# Mutating a nanobody against a galectin

The target was a galectin from Diprotodontia: MPQNMYIQELDLHHGALIKIKGDILPNASVFKINLGKDQQKLGFHYNARFNYYGDLHTIICNDLSEARWGTEQRERNFPYVKGTTVEICISFEETAYKVTTHDGYEFTFPNRLQLEKLEFASFQGDFNVRKVDFD

The starting nanobody, numbered sequentially rather than by an antibody scheme, was: QVQLVESGGGLVQAGGSLRLSCAASGFTDDNYDMHWYRQAPGKEREWVAAIDMEYGDTHYADSVKGRFTISRDNAKNTVYLQMNSLKPEDTAVYYCNVDTDFFPPAQGHYWGQGTQVTVSS

Co-folded model of the target and the binder:
């Protein structure tokens, strides 16, 4: 059974790189990466759906503030295969989060909450984290 | 520490109804989503329905919309799946699953053991 990982009291500023290596479970339905101030204020929610809420092989990105989700951004490139090891790199920039996956695909999600610092990260769902590096 | 137990499965004729239950233990608040998935032999697990335990919002897969209703009883930490107008294609093991975005338990994703639903033609 996968365990969620929560990291608090981070001090990541614009230009920080977050590198994640982990294993997608063979029967995965969804995994999630969250970056923000705390569990209730997320500048970047990354939701990789194999089959979840009626979405198939879709990545949904959003932000969360004051108990309200923003407008979803849906990414058509889905680089994940169940039961494989993956690497995901997220660059925290002044105006956006830049995501690069192991297949070389790259996209951005705007920093709509205008966070200056990331203090919280979580890794949840059908994903076993092997390593997280902050540069 | 978190446990999910499904019940209510069985054999039913096409057009019939069944009500599944999923009892959850180990939660201290209602800030989580409960999901139903199903898996037919030789197929991948398929998402069916979800309910937000705090606010009661419901969501359904297109294949079950209008026939299945998910509901909750927060006092018992239990969700129900009312399945009406059942079709042979609904034959599967039904699993409940908990998804916690905001107030995570000590463990990761939680799955029940499953309950078999068989719809004969």
């Amino acid at each position: 059974m996968p365990q969620n990982m929560y990291i608090q009291e981070l001090d990541l500023h614009h230009g920080a790189l977050i590198k994640i290596k982990g294993d997608i479970l063979p029967n995965a339905s969804v995994f999630k990466i969250n970056l923000g101030k705390d569990q209730q204020k997320l500048g970047f929610h990354y939701n990789a759906r194999f089959n979840y809420y009626g979405d198939l092989h879709t990545i949904i990105c959003n932000d969360l503030s004051e108990a309200r989700w923003g407008t979803e951004q849906r990414e058509r490139n889905f680089p994940y295969v169940k039961g494989t090891t993956v690497e995901i790199c997220i660059s925290f920039e002044e105006t956006a989060y830049k995501v690069t996956t192991h297949d070389g695909y790259e996209f951005t999600f705007p920093n709509r909450l205008q966070l200056e610092k990331l203090e919280f990260a979580s890794f949840q769902g059908d994903f076993n984290v092997r390593k997280v590096d902050f540069d | 520490q978190v446990q999910l137990v499904e019940s209510g499965g069985g054999l039913v004729q096409a057009g019939g109804s069944l009500r599944l239950s999923c009892a959850a233990s180990g939660f201290t608040d209602d800030n989580y989503d409960m999901h139903w998935y199903r898996q037919a032999p030789g197929k991948e697990r398929e998402w069916v329905a979800a309910i937000d335990m705090e606010y009661g919002d419901t969501h359904y897969a297109d294949s079950v919309k209008g026939r299945f209703t998910i509901s909750r009883d927060n006092a018992k930490n239990t969700v129900y799946l009312q399945m009406n107008s059942l079709k042979p294609e609904d034959t599967a093991v039904y699993y409940c699953n908990v998804d916690t975005d905001f107030f995570p338990p000590a463990q990761g994703h939680y799955w029940g053991q499953g309950t078999q639903v068989t719809v004969s033609s």

All structures and binding effects described here were computed, and none was measured in an experiment.

## Round 1: Phe103 to Gly and Pro104 to Gly

Mutating Phe103 and Pro104 to Gly in the binder's CDR3 gave a design that ranked higher than the start. Phe103 had only grazed the target, while Pro104 had rested against target Tyr6. Gly104 gave up that contact, but binder Gln107 took it over and formed hydrogen bonds with target Tyr6 and Gln39. A more flexible loop may have allowed this rearrangement. The double mutant became the parent, the design on which further mutations were made.

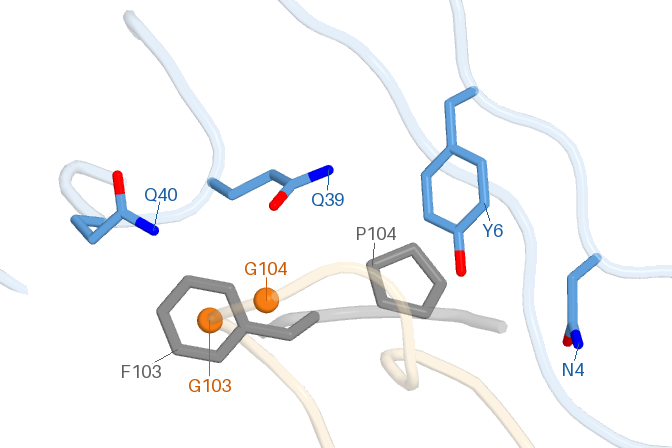
Phe103 to Gly and Pro104 to Gly, with old side chains in gray, new residues in orange and target Asn4, Tyr6, Gln39 and Gln40 in blue. These views use one predicted model apiece and draw its polar contacts as dashes; the description keeps to bonds found in a majority of the models.

## Round 2: His109 to Phe

His109 to Phe, also in CDR3, was predicted to boost binding greatly. The histidine had lain against target Gly125. Phenylalanine kept that contact and a backbone hydrogen bond to target Asn4, and also covered target Pro2, Val30 and Asp126. The larger, less polar ring probably suited the nonpolar proline and valine, outweighing the loss of the bond between binder Gln107 and target Gln39. The mutation was kept.

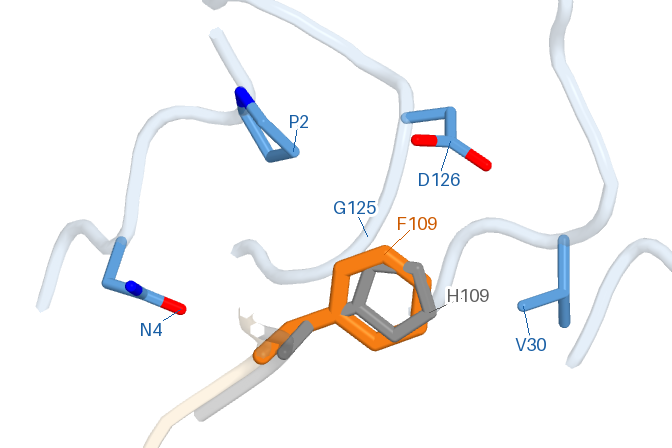
His109 to Phe beside target Pro2, Val30, Gly125 and Asp126.

## Round 3: Asp33 to Asn, Tyr55 to Asp and Pro105 to Gly

With Asp33 to Asn in CDR1, Tyr55 to Asp in CDR2 and Pro105 to Gly in CDR3, the binder was superior to the parent by the score. Gly105 made a backbone hydrogen bond to target Tyr6, where proline had made no lasting contact. Binder position 33 lost its hydrogen bond to target Tyr53, and binder Thr100 lost one to target Gln124. Neither residue at position 55 engaged the target steadily. Added backbone freedom is a plausible explanation, but no mutation was tested alone. All three passed into the new parent.

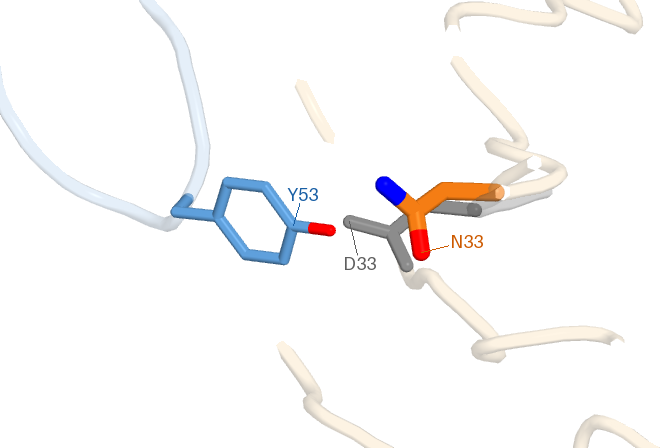
Asp33 to Asn beside target Tyr53.

## Round 4: Phe109 to Leu

The Phe109 to Leu variant was expected to be a much weaker binder and was discarded. Leucine still touched target Val30 and Gly125 but no longer reached Pro2 or Asp126. New hydrogen bonds from binder His35 and Gln107 did not compensate. Hydrophobicity alone therefore seemed insufficient at a site that a broad, flat ring could span.

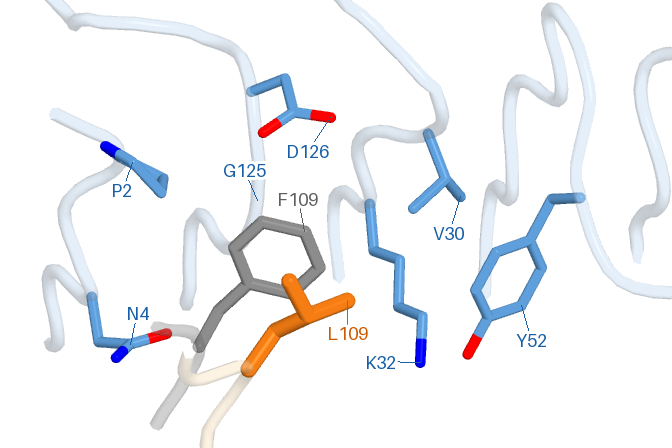
Phe109 to Leu among target Pro2, Val30, Gly125 and Asp126.

## Round 5: Gly105 to Met

Gly105 to Met left the ranking essentially unchanged. Methionine lay against target Tyr6, Gln8 and Gln39, and the backbone hydrogen bond switched from Tyr6 to Gln39. The added contact may have been offset by the cost of ordering a long side chain. The parent retained glycine.

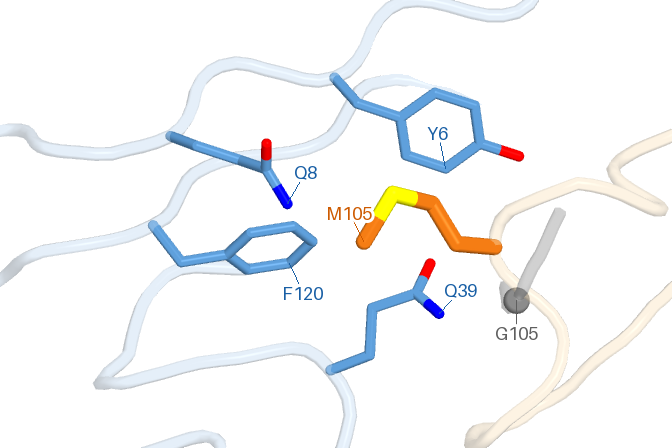
Gly105 to Met near target Tyr6, Gln8, Gln39 and Phe120.

## Round 6: His35 to Glu and Gly103 to Tyr

Combining His35 to Glu in CDR1 with Gly103 to Tyr produced a design that ranked far lower. His35 had touched both target Tyr52 and Tyr53, whereas glutamate met only Tyr53. The new Tyr103 merely brushed target Trp69. The binder shifted, gaining some contacts but losing those of framework Tyr37 and Trp47 with target Asn51. Either mutation could have caused the movement, and neither was kept.

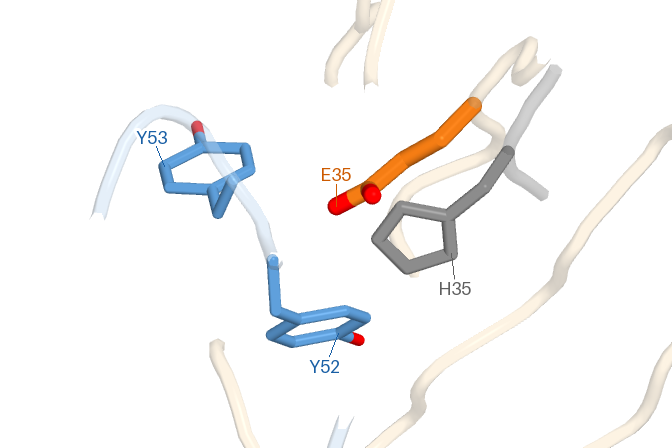
His35 to Glu beside target Tyr52 and Tyr53.

## Round 7: Gly104 to Tyr and Gly108 to Tyr

Changing both Gly104 and Gly108 to Tyr was predicted to diminish binding sharply, so the parent stood. Both glycines had made only glancing contact with target Tyr6 and Gln124. The variant could not be placed reliably on the target, leaving no new contacts to interpret. Two bulky rings may have crowded CDR3 or restricted its shape.

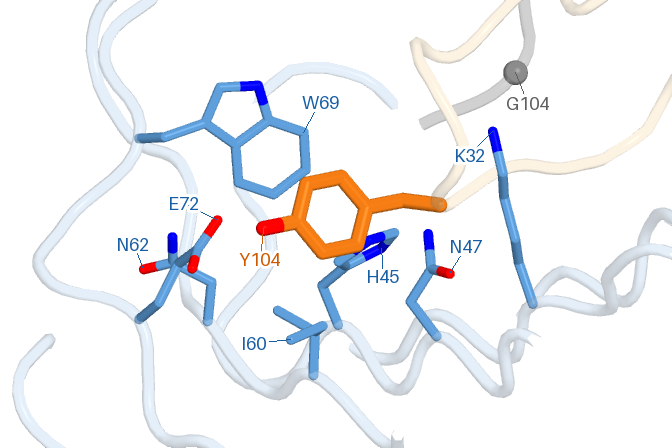
Gly104 to Tyr, overlaid on the parent's pose, with target Lys32, His45, Asn62 and Trp69.

## Round 8: His35 to Phe, Asp99 to Met and Phe102 to Arg

The variant carrying His35 to Phe, Asp99 to Met and Phe102 to Arg was far inferior by the score and was dropped. In the parent's CDR3, Asp99 formed a salt bridge with target Lys32 and a hydrogen bond with target Tyr52, while Phe102 rested on target Leu64 and Ala67. Methionine cannot form that salt bridge, and arginine is a poor match for a nonpolar patch. With three changes and no dependable model of the complex, however, the cause remained uncertain.

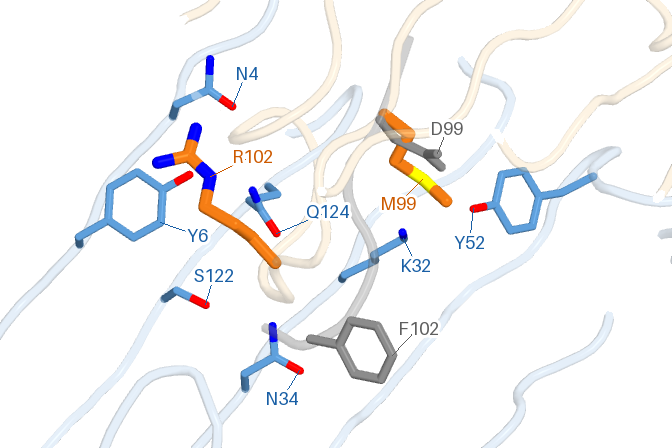
Phe102 to Arg and Asp99 to Met, overlaid on the parent's pose, with target Lys32, Asn34, Tyr52 and Gln124.

## Round 9: Asp99 to Leu

On its own, Asp99 to Leu ranked far below the parent. No reliable binding arrangement emerged. Leucine resembles aspartate in shape but can neither pair with target Lys32 nor accept a hydrogen bond from target Tyr52. This single mutation suggested that the carboxylate anchored the interface, and Asp99 stayed.

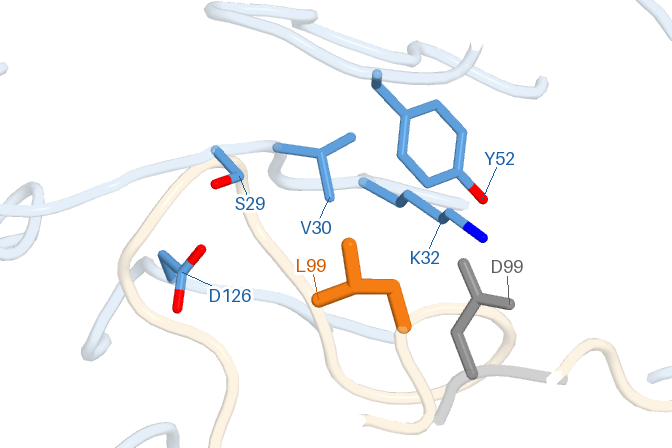
Asp99 to Leu, overlaid on the parent's pose, with target Val30, Lys32 and Tyr52.

## Round 10: Thr100 to Tyr, Ala106 to Tyr and Phe109 to His

A much weaker binder was predicted when Thr100 to Tyr and Ala106 to Tyr accompanied Phe109 to His. Tyr100 gained a backbone hydrogen bond to target Lys32, but Tyr106 found no steady partner. His109 bonded to target Asp126 while giving up Pro2, Val30 and the bond to Asn4. Given round 2, the return to histidine probably contributed, although the tyrosines may also have had a cost. None was carried forward.

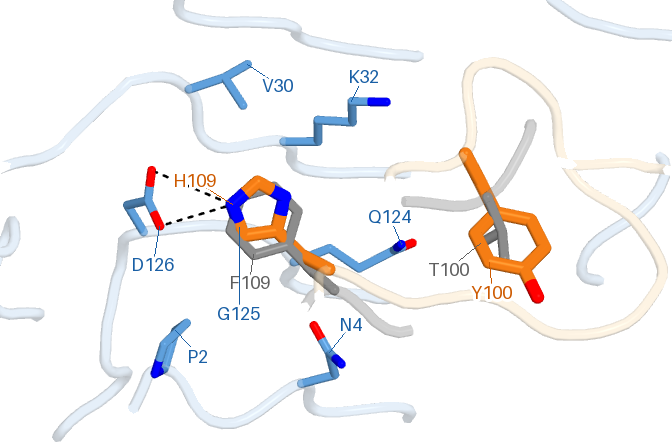
Phe109 to His and Thr100 to Tyr with target Pro2, Val30, Lys32 and Asp126.

## Round 11: His59 to Ile

His59 to Ile, in CDR2, ranked much lower and was not adopted. Histidine had leaned against target Tyr53. Isoleucine instead met target Asn51 and Leu56, the binder moved, and its Asp99 no longer nestled against target Tyr52. A flat ring beside Tyr53 may have held the binder's orientation better than a branched side chain could.

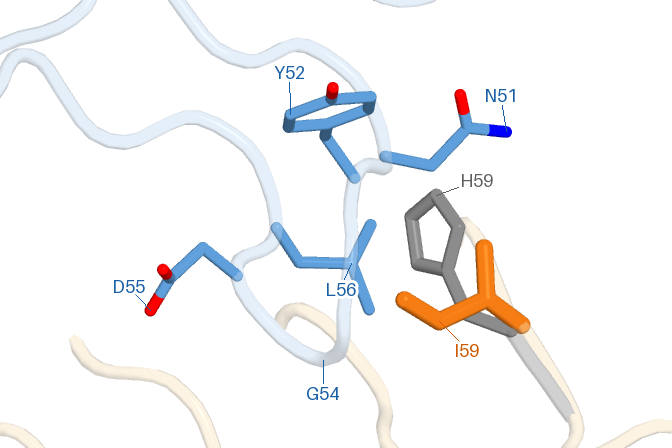
His59 to Ile, with the parent overlaid on the variant's pose, near target Asn51, Tyr52 and Leu56.

## Round 12: Phe109 to Tyr

Phe109 to Tyr was about level with the parent by the score. Tyrosine preserved the contacts with target Pro2, Val30, Gly125 and Asp126 and added a hydrogen bond to Asp126, while other contacts were gained and lost elsewhere. The shared six-membered ring appeared to be what mattered, with no net benefit from the hydroxyl. Phe109 remained.

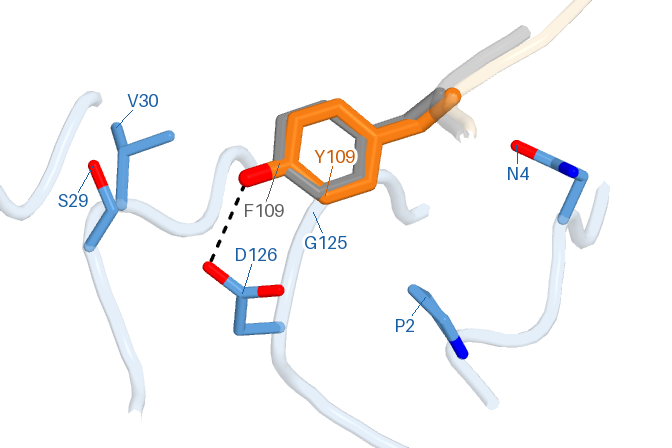
Phe109 to Tyr beside target Pro2, Val30, Gly125 and Asp126.

## Round 13: Phe102 to Tyr, Gly104 to Trp and Phe109 to Arg

Together, Phe102 to Tyr, Gly104 to Trp and Phe109 to Arg were predicted to diminish binding greatly. Tyr102 kept target Leu64 and exchanged Ala67 for Trp69, and Trp104 gained contacts with target Tyr6, Gln8 and Gln39. Arg109, however, lost target Pro2, Asn4 and Val30, and the binder's framework lost hydrogen bonds to target Asn27 and Asn51. Removal of the ring at 109 was a likely contributor, though it was not isolated here. The parent was unchanged.

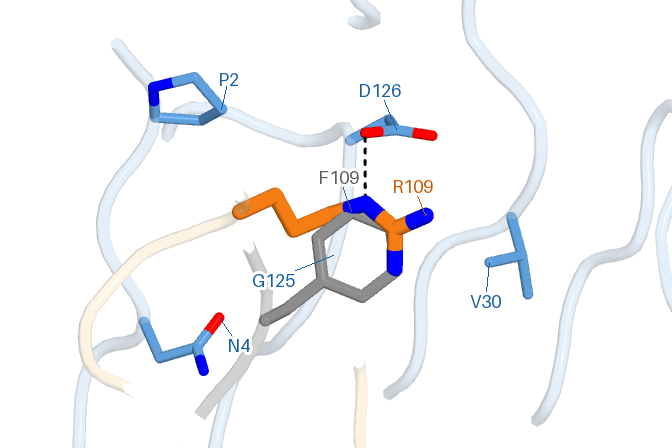
Phe109 to Arg with target Pro2, Asn4, Val30, Gly125 and Asp126.

## Round 14: Asp99 to Asn, Thr100 to Ser and Phe102 to Arg

The combination of Asp99 to Asn, Thr100 to Ser and Phe102 to Arg was far inferior by the score and was set aside. Its position on the target could not be established. Thr100 had made little contact, so the likelier causes were the lost charge opposite target Lys32 and the lost ring against target Leu64 and Ala67.

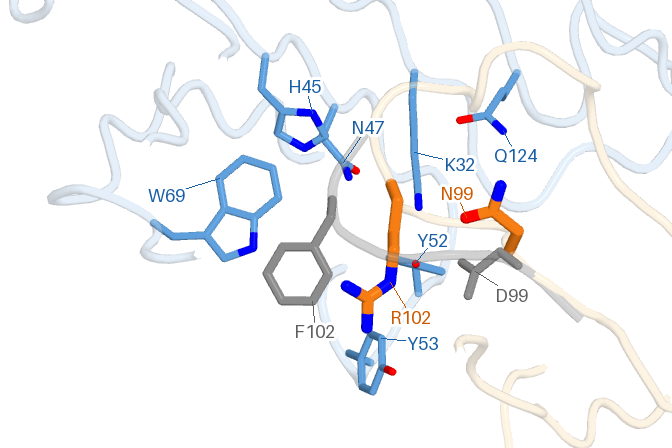
Phe102 to Arg and Asp99 to Asn, overlaid on the parent's pose, with target Lys32, Tyr52, Tyr53 and Trp69.

## Round 15: Asp99 to Val, Phe102 to Thr and Phe109 to Tyr

With Asp99 to Val, Phe102 to Thr and Phe109 to Tyr, the design was expected to be a far weaker binder and was not kept. The modelled complex was again too uncertain to interpret. Because Tyr109 had been tolerated alone, suspicion fell on the other two mutations: valine could not pair with target Lys32, and threonine offered target Leu64 much less nonpolar surface.

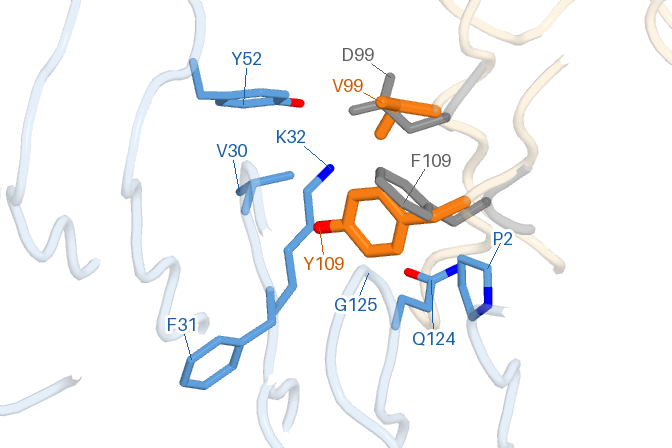
Phe109 to Tyr and Asp99 to Val, overlaid on the parent's pose, with target Pro2, Val30, Lys32 and Tyr52.

## The final design and what the target favored

The best design came from round 3. It carried Asp33 to Asn, Tyr55 to Asp, Phe103 to Gly, Pro104 to Gly, Pro105 to Gly and His109 to Phe, ranked far higher than the start, and had a confidently predicted interface.

Its sequence was: QVQLVESGGGLVQAGGSLRLSCAASGFTDDNYNMHWYRQAPGKEREWVAAIDMEDGDTHYADSVKGRFTISRDNAKNTVYLQMNSLKPEDTAVYYCNVDTDFGGGAQGFYWGQGTQVTVSS

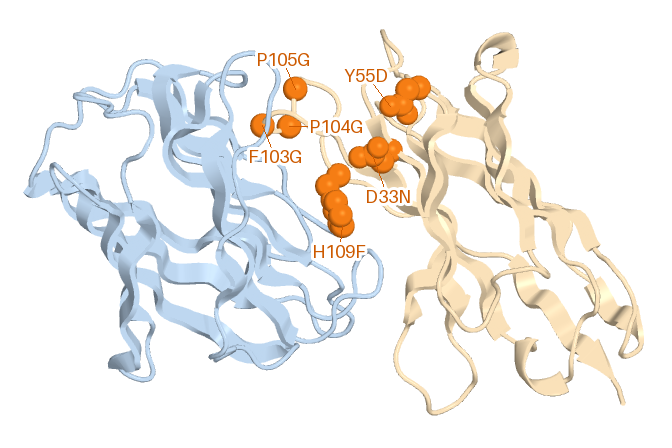
The final complex, with the target in pale blue, the binder in pale orange and side chains that differ from the start as orange spheres.

The predictions most clearly favored three binder side chains: Phe or Tyr at 109 to span target Pro2, Val30, Gly125 and Asp126; Asp at 99 to engage target Lys32 and Tyr52; and His at 59 against target Tyr53. Binder His35, beside target Tyr52 and Tyr53, and binder Phe102, on target Leu64 and Ala67, also seemed worth keeping, although neither was mutated alone. Framework Tyr37, Gln39, Glu44, Arg45, Trp47 and Trp111 supplied further aromatic and polar contacts but were never varied.

The predictions also favored a glycine-rich stretch at binder positions 103 to 105, with methionine tolerated at 105. They argued against removing the charge at 99, placing Leu or His at 109, or putting Ile at 59. Large aromatic residues introduced at 103, 104, 106 or 108 also called for caution, though that evidence came only from combined mutations.